The target is a tail terminator from Methylobacteriaceae, or possibly one domain of it: MPSKREQVIEAVAALVKAALPKAAHYRNEVKQRTIPTNGYVNVDDGDPGDPEVTLNPTTWIYEHELPVEVAANAYGTKTAEQRLDAMLQAIGGAVAADRTLGGLCDYLQVSAAATEPLTAEGAKVSRLAVVGITAVYGTTDPLN

The starting binder is an antibody Fv: VH: QITLKESGPTLVKPTQTLTLTCTVSGFSIKLFGIHWIRQPPGKALEWLGVIYTNRGTNYNAAFMSRLTITKDNSKNQVVLTMNNMDPVDTATYYCARFNRYMQAALYWGQGTLVTVSS VL: DIQMTQSPSSLSASVGDRVTITCKASQDIDSWLAWYQQKPGKAPKLLIYDASIRHTGVPDRFSGSGYGTDFTFTISSLQPEDIATYFCQQGYSNEYTFGQGTKLEIK

In silico complex, binder last:
């Protein structure tokens, strides 16, 4: 049985994949060669950070932010900016619809996106954004 | 506005340990990896290593025995530690953020010259 | 690791000249090649990635081409502000390597 940390990461990745089923989906991808027609998403494990510890019973509470990289290109009459925005809205909507990952975490939220252009001036640009998805969850054991 | 800034000593004696800090603003190191690159005077750039968002690291094999990169997410800072400095390690040291799609360094710090001499 | 060999190491040209710099990789790197401009006392600036794609805001006179092991960087009409050292960089492997640089001077 995977650790709580691993279950949360897998559930966030699954939530994002369900929101964007046509996109290419990766986990901890270091290198990306091209942007597919329907874009791509990469979910990094991130860093759970230092927990808050509570008593009665002893519980380690994490605010675990996972970086989610989202990329789009221009297609048809839509710009890369418009298509990226639609992908980000889909992710935001999926989080809003399931803020507990089906009870796996206490709270799930998204952070502001950081965006950058990927292509040459004068052409429709490709766009990349990174958003943080933060899951708040507790465990009875830091390694479980 | 995205900025990276290197800070630390500019003069180090042979055998001593170099510690440099990269302070980042305009983005979170929780969301982006940070790379270290150096340039000896008049010579090519040398990629040293990277620390990823999950604290995983990848180091240039030529330096890995004496190189450590760590980070403090709460301060938005990344730290380079290099042991057993030698005069050949005299260089300008940069921190940088790569773009994964480009596989190239898009944002650079201003750099800091570190001189290793007696 | 992947060795990147640039030529020439230095070059003098007049304003308006066409300038060509080459970069050779020790193995096939597909199109994972970037070109940088570095002015004295400054950090490198990315000009070209994926061998031929200009980064946003880079003037049209800068171009790149190539695939595999042989790559070319061209300035179509040299301007006075183009005095710099130019570097190639492979992004094929996770251990990035750079060419030794080409110092460009105006006659």
């Amino acid at each position: 049985m995977p650790s709580k940390r691993e279950q949360v990461i897998e559930a966030v990745a699954a939530l994002v994949k369900a929101a964007l089923p046509k996109a290419a989906h990766y986990r901890n991808e270091v290198k990306q060669r091209t942007i597919p027609t329907n874009g791509y998403v990469n979910v990094d494990d991130g860093d759970p950070g230092d927990p808050e510890v509570t008593l009665n019973p002893t519980t380690w509470i994490y605010e675990h932010e996972l970086p989610v990289e989202v990329a789009a290109n221009a297609y048809g009459t839509k710009t890369a900016e418009q298509r990226l925005d639609a992908m980000l809205q889909a992710i935001g909507g999926a989080v809003a619809a399931d803020r507990t990952l089906g009870g796996l975490c206490d709270y799930l939220q998204v952070s502001a996106a950081a965006t950058e252009p990927l292509t040459a001036e004068g052409a429709k640009v490709s766009r990349l954004a990174v958003v943080g998805i933060t899951a708040v969850y507790g465990t009875t054991d830091p390694l479980n | 506005q995205i900025t990276l800034k290197e800070s630390g000593p500019t003069l180090v004696k042979p055998t001593q340990t170099l510690t440099l800090t990269c302070t980042v603003s305009g983005f979170s190191i929780k969301l982006f990896g940070i790379h270290w690159i150096r340039q000896p005077p008049g010579k090519a750039l040398e990629w040293l290593g990277v620390i990823y968002t999950n604290r995983g690291t990848n180091y240039n094999a030529a330096f890995m025995s004496r190189l450590t990169i760590t980070k403090d997410n709460s301060k938005n800072q990344v730290v380079l530690t290099m042991n057993n400095m030698d005069p050949v390690d005299t260089a300008t040291y940069y921190c940088a953020r790569f773009n994964r799609y480009m596989q190239a360094a898009l944002y650079w710090g201003q750099g800091t010259l570190v001189t290793v001499s007696s | 690791d992947i060795q990147m060999t640039q030529s020439p190491s230095s070059l003098s040209a007049s304003v308006g000249d066409r300038v060509t710099i080459t970069c050779k990789a020790s193995q096939d790197i597909d199109s994972w090649l970037a070109w940088y401009q570095q002015k004295p006392g400054k950090a490198p600036k990315l000009l070209i990635y994926d061998a031929s794609i200009r980064h946003t805001g880079v003037p049209d006179r800068f171009s790149g081409s190539g695939y595999g092991t042989d790559f070319t960087f061209t300035i179509s009409s040299l301007q006075p502000e183009d005095i710099a050292t130019y570097f190639c960089q492979q992004g094929y492997s996770n251990e990035y390597t750079f060419g030794q640089g080409t110092k460009l001077e105006i006659k």

The site is a stretch of β-strands and their adjoining loops. The target's Pro67, Ala114 and Val130 form a nonpolar patch, covered at the start by heavy-chain Leu31, Phe32 and Thr53. The target's Asp47, Glu69 and Glu116 each pair with a heavy-chain arginine, while its loop from Glu29 to Thr34 meets CDR-H3 and the light chain.

Every structure and every effect on binding here is a computed estimate, plausible but not measured. Numbering runs sequentially along each chain, with no antibody scheme.

The first step, heavy-chain Thr53→Tyr + heavy-chain Asn54→Gln + light-chain Thr56→Arg, is predicted to weaken binding greatly. In CDR-H2, Thr53 rests on the target's Pro67 and Asn54 on its Gly46, while Thr56 in CDR-L2 only grazes target Thr119. The variant cannot be placed reliably, so this step singles out none of the three. The starting design remains the running best.

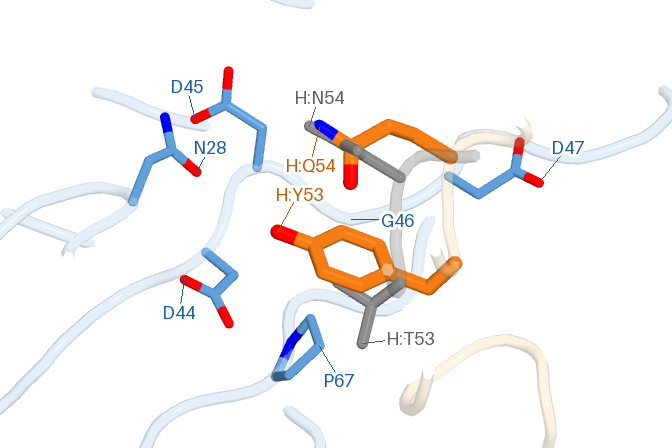
Heavy-chain Thr53→Tyr + Asn54→Gln near Asp44, Gly46 and Pro67, with old side chains gray, new ones orange and target residues blue. Each close-up shows one of several predicted models, with close polar atoms joined by dashes; some don't hold up in repeat predictions, and the text doesn't count them.

Heavy-chain Arg100→Met is predicted to weaken binding and is dropped. This CDR-H3 arginine forms a salt bridge with target Glu69 and hydrogen-bonds to the backbone of target Glu29 and Val30. Methionine is long but has neither charge nor hydrogen-bond donors, which probably explains the loss, although its own contacts are uncertain.

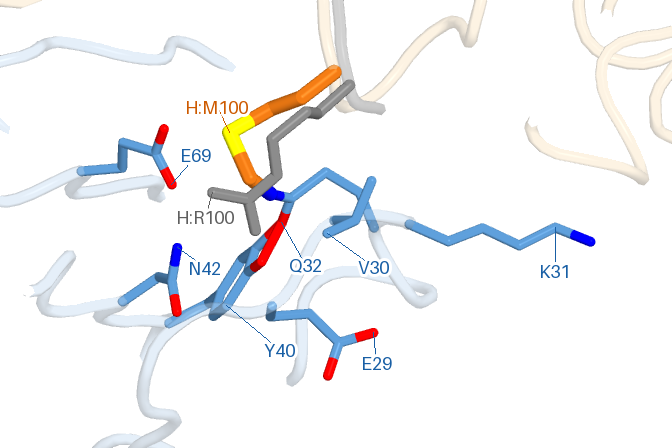
Heavy-chain Arg100→Met among target Glu29, Val30 and Glu69.

With heavy-chain Thr53→Tyr alone, predicted binding weakens sharply, so threonine stays. No trustworthy complex emerges, but a large ring presumably does not fit where threonine sits against target Pro67. This substitution would suffice to account for the first step.

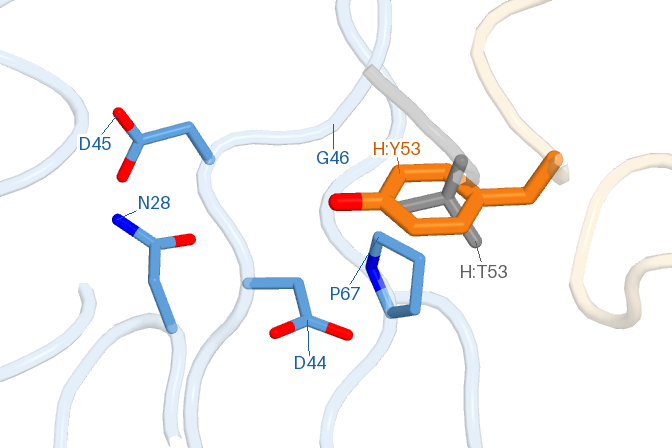
Heavy-chain Thr53→Tyr beside target Asp44, Gly46 and Pro67.

Next, heavy-chain Arg55→Lys is predicted to weaken binding and is set aside. The CDR-H2 arginine lies against target Asp47 and forms a salt bridge with it. Lysine keeps the charge, and with no dependable structure for the variant, the contacts leave the loss unexplained.

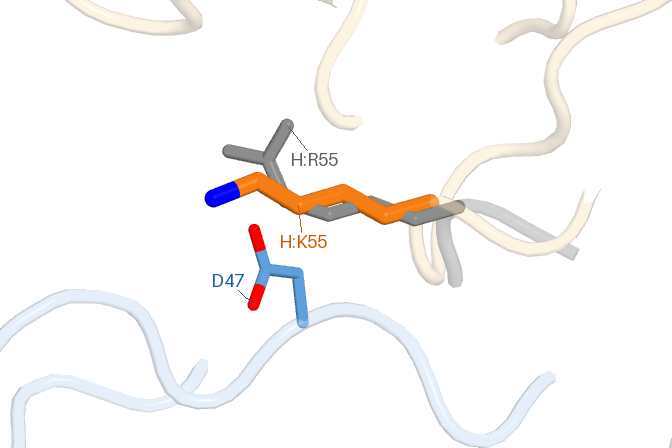
Heavy-chain Arg55→Lys next to target Asp47.

Light-chain Ser93→Thr leaves predicted binding about the same and is not kept. Either residue at this CDR-L3 position only brushes target Lys31, so the added methyl group seems to have little to work with.

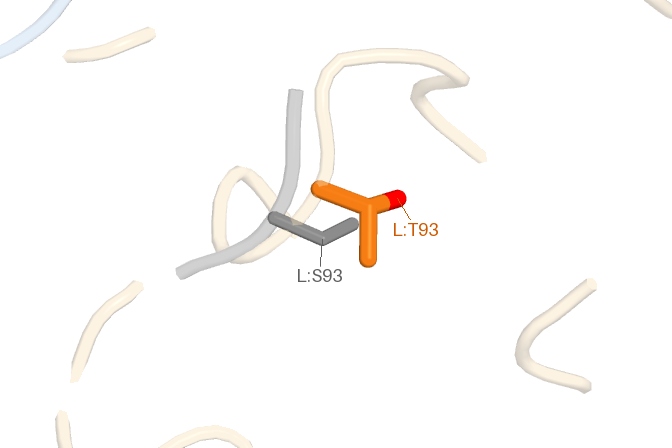
Light-chain Ser93→Thr, with no target residue near enough to draw.

Heavy-chain Tyr101→Leu is predicted to strengthen binding and gives a new running best. In CDR-H3, the tyrosine lies against the target's Arg33 and Thr34, whereas leucine settles against its Ile35 and Leu128. An aliphatic side chain among aliphatic partners is probably the better match, even though heavy-chain Gln103 and light-chain Trp32 lose their packing against target Lys31.

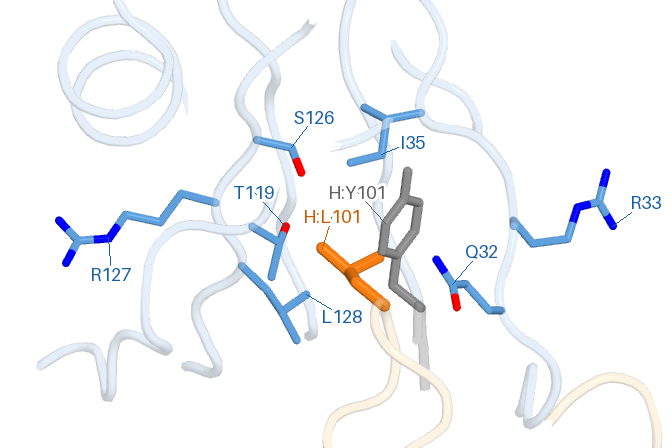
Heavy-chain Tyr101→Leu with target Arg33, Ile35 and Leu128.

Heavy-chain Lys30→Arg makes no clear difference to predicted binding, and the running best stands. Both side chains at this CDR-H1 position skim the target's Glu65 and Pro67, and neither forms a salt bridge with the glutamate.

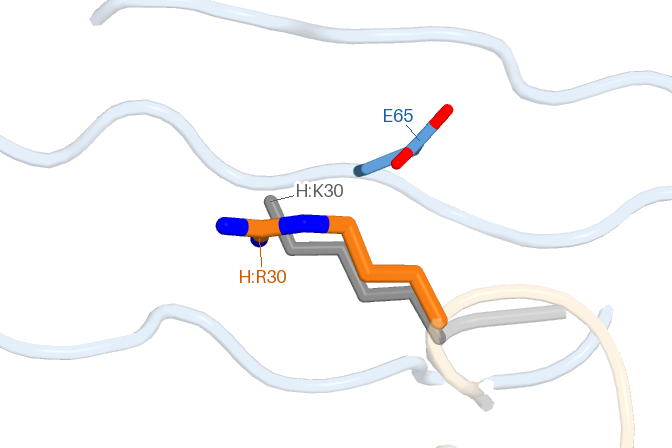
Heavy-chain Lys30→Arg near target Glu65.

Together, heavy-chain Phe32→Lys + Thr53→Asn + Arg55→Trp are predicted to weaken binding greatly, and all are discarded. Beforehand, Phe32 in CDR-H1 covers target Ala114 and Val130, Thr53 touches target Pro67 and now hydrogen-bonds to target Asp44, and Arg55 pairs with target Asp47. A charge on the nonpolar patch could be costly, but the new complex is too uncertain to read, and the three effects cannot be separated.

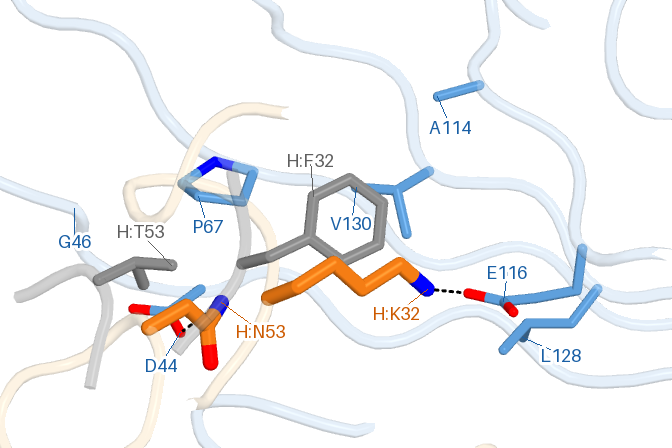
Heavy-chain Phe32→Lys + Thr53→Asn with target Asp44, Pro67, Ala114 and Val130.

Heavy-chain Arg100→Lys is predicted to strengthen binding and is carried forward. Lysine keeps the salt bridge to target Glu69, the packing against target Val30 and the hydrogen bond to the target's Glu29 backbone, giving up one that arginine by now makes to its Lys31 backbone. Set beside methionine, this suggests that the positive charge is what matters. Why lysine outdoes arginine is not evident from the contacts.

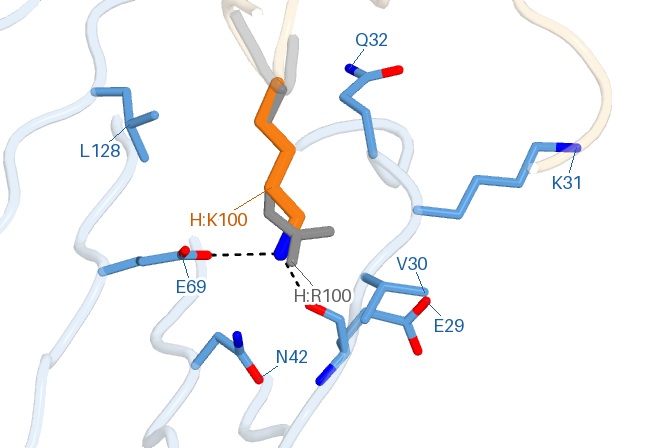
Heavy-chain Arg100→Lys among target Glu29, Val30, Lys31 and Glu69.

Predicted binding weakens with heavy-chain Phe32→Gln, so phenylalanine stays. Its ring covers the target's Ala114 and Val130, while glutamine hardly reaches Val130 and loses Ala114. A flexible polar side chain appears to be a poor cover for this nonpolar surface.

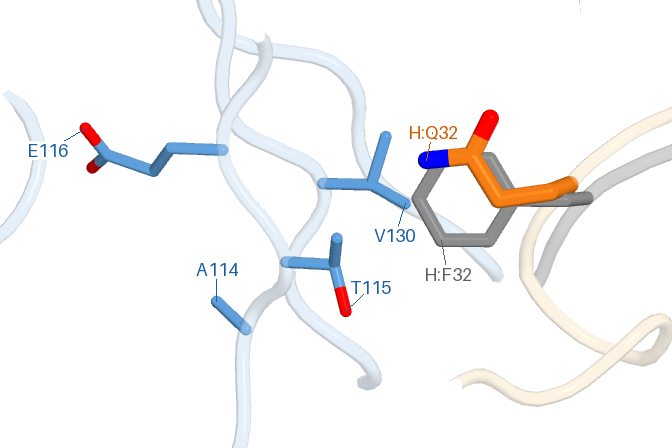
Heavy-chain Phe32→Gln beside target Ala114 and Val130.

The combination heavy-chain Lys30→Arg + heavy-chain Gln103→Gly + light-chain Ile53→Tyr is predicted to strengthen binding, and all three enter the running best. Arg30 stays at the fringe of target Glu65 and Pro67. Gly103 in CDR-H3 gives up most of the glutamine's contact with target Gln32, and Tyr53 in CDR-L2 rests on target Ala120 as isoleucine does. Elsewhere, heavy-chain Asn99 regains the hydrogen bond to target Glu116 seen in the starting design. Since Lys30→Arg is neutral in an earlier step, the gain more likely comes from one or both of the others, but neither is tested alone.

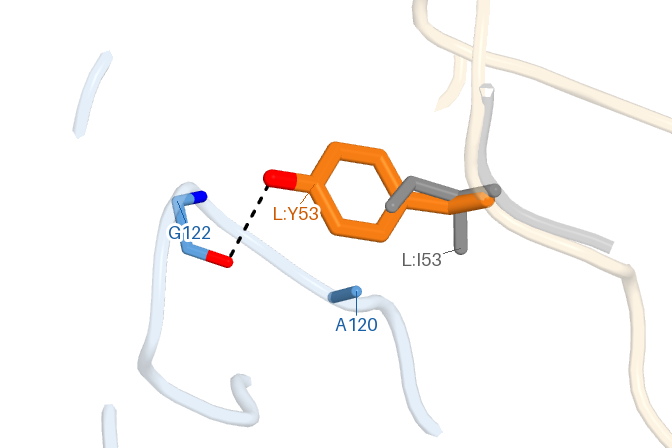
Light-chain Ile53→Tyr near target Ala120 and Gly122.

Heavy-chain Phe32→Arg is predicted to weaken binding and is rejected. Arginine keeps contact with target Val130 and adds a salt bridge to target Glu116, and light-chain Tyr49 gains a hydrogen bond to the target's Thr119 backbone. However, the packing against target Ala114 is lost, as with glutamine. The new polar contacts apparently do not repay the removal of the ring from the patch.

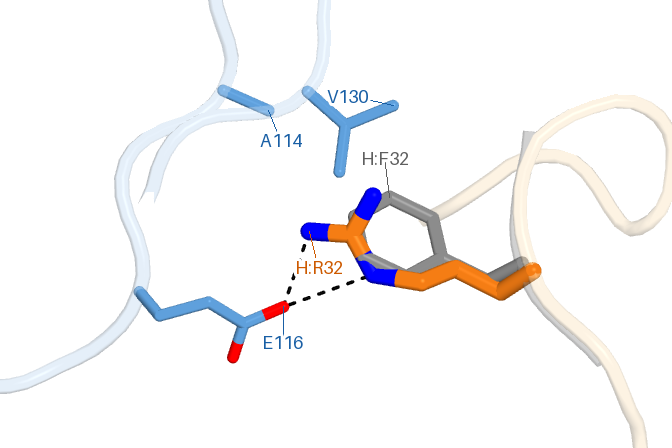
Heavy-chain Phe32→Arg with target Ala114, Glu116 and Val130.

Light-chain Asp50→Thr is predicted to strengthen binding and is kept. The CDR-L2 aspartate has no consistent partner, and threonine only grazes target Ala120. Around it, heavy-chain Leu101 gains packing against target Ser126 and light-chain Tyr96 a hydrogen bond to target Gln32, while light-chain Tyr49 loses its packing against Ala120. The benefit may be indirect, perhaps because removing a negative charge near an acidic site lets the neighbors settle more closely.

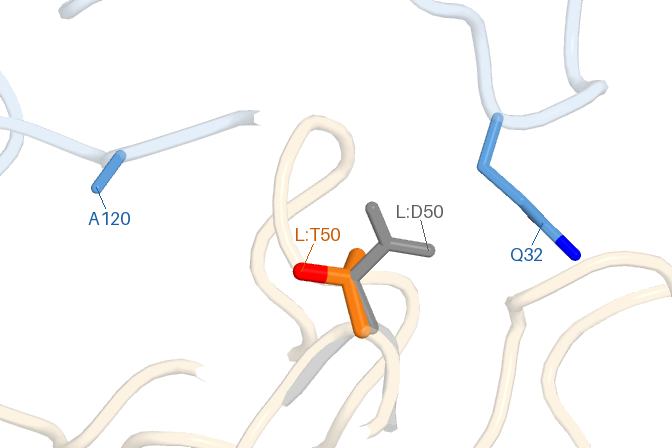
Light-chain Asp50→Thr with target Gln32 and Ala120.

With light-chain Tyr92→Arg, predicted binding is essentially unchanged, and tyrosine is retained. Both residues at this CDR-L3 position make only glancing contact with target Gln32. The hydrogen bond from heavy-chain Asn99 to target Glu116 disappears without apparent cost.

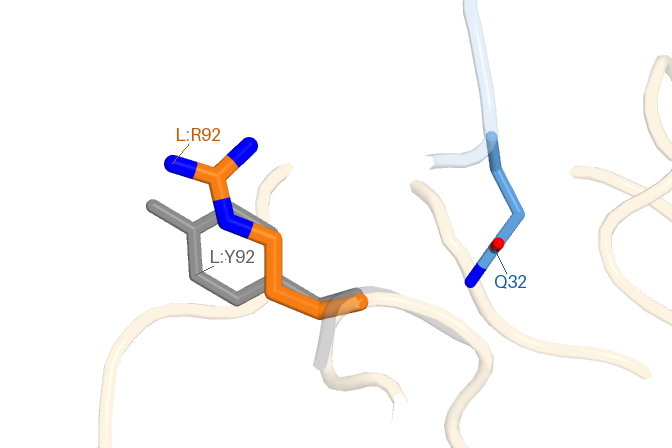
Light-chain Tyr92→Arg near target Gln32.

Heavy-chain Arg55→Pro is predicted to leave binding much as it is and is not adopted. Proline still lies against target Asp47 but cannot form the salt bridge, while heavy-chain Asn54 gains packing and a hydrogen bond with target Asp44, which may compensate. Since proline is tolerated here and lysine is not in the starting design, charge alone does not explain this position.

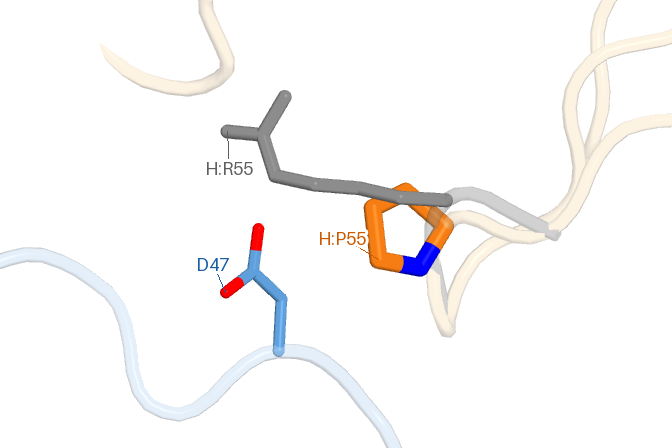
Heavy-chain Arg55→Pro next to target Asp47.

The best design overall carries heavy-chain Lys30→Arg + Arg100→Lys + Tyr101→Leu + Gln103→Gly and light-chain Asp50→Thr + Ile53→Tyr. Its interface is modeled with confidence, and it is predicted to bind far more strongly than the starting design.

Its sequence is: VH: QITLKESGPTLVKPTQTLTLTCTVSGFSIRLFGIHWIRQPPGKALEWLGVIYTNRGTNYNAAFMSRLTITKDNSKNQVVLTMNNMDPVDTATYYCARFNKLMGAALYWGQGTLVTVSS VL: DIQMTQSPSSLSASVGDRVTITCKASQDIDSWLAWYQQKPGKAPKLLIYTASYRHTGVPDRFSGSGYGTDFTFTISSLQPEDIATYFCQQGYSNEYTFGQGTKLEIK

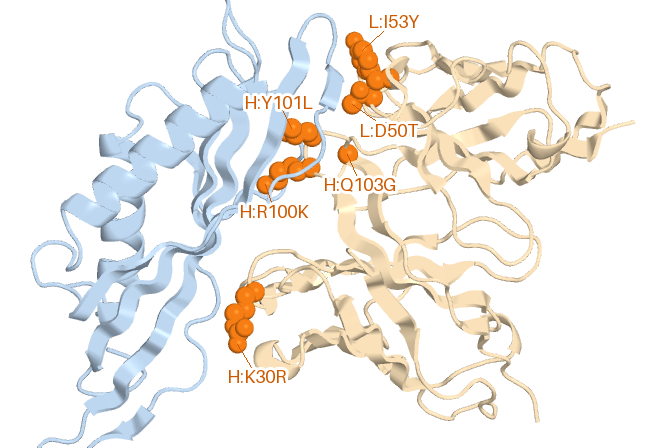
The whole final complex, with the target pale blue, the binder pale orange and the side chains that differ from the start as orange spheres.

Against this target, the predictions favor nonpolar packing flanked by well-placed positive charges. Heavy-chain Leu31 and Phe32 cover the target's Pro67, Ala114 and Val130, and a leucine at heavy-chain 101 fits against its Ile35 and Leu128. Heavy-chain 53 suits a compact threonine, which touches target Pro67 while hydrogen-bonding to target Asp44. Heavy-chain 100 calls for a positive charge facing target Glu69, with lysine the best of those tried. Heavy-chain Arg97 pairs with target Glu116, though it is never varied, and heavy-chain Arg55 pairs with target Asp47, though proline serves about as well.

On the light chain, Tyr49 and Tyr53 lie along the target's Thr119 to Gly122, Trp32, Gly91 and Tyr96 hold its Gln32, and position 50 does better with threonine than with aspartate. The predictions argue against glutamine or arginine at heavy-chain 32, a bulky ring at heavy-chain 53, lysine at heavy-chain 55 and loss of the charge at heavy-chain 100. They show little return from the single substitutions at the rim, at heavy-chain 30 and light-chain 92 and 93.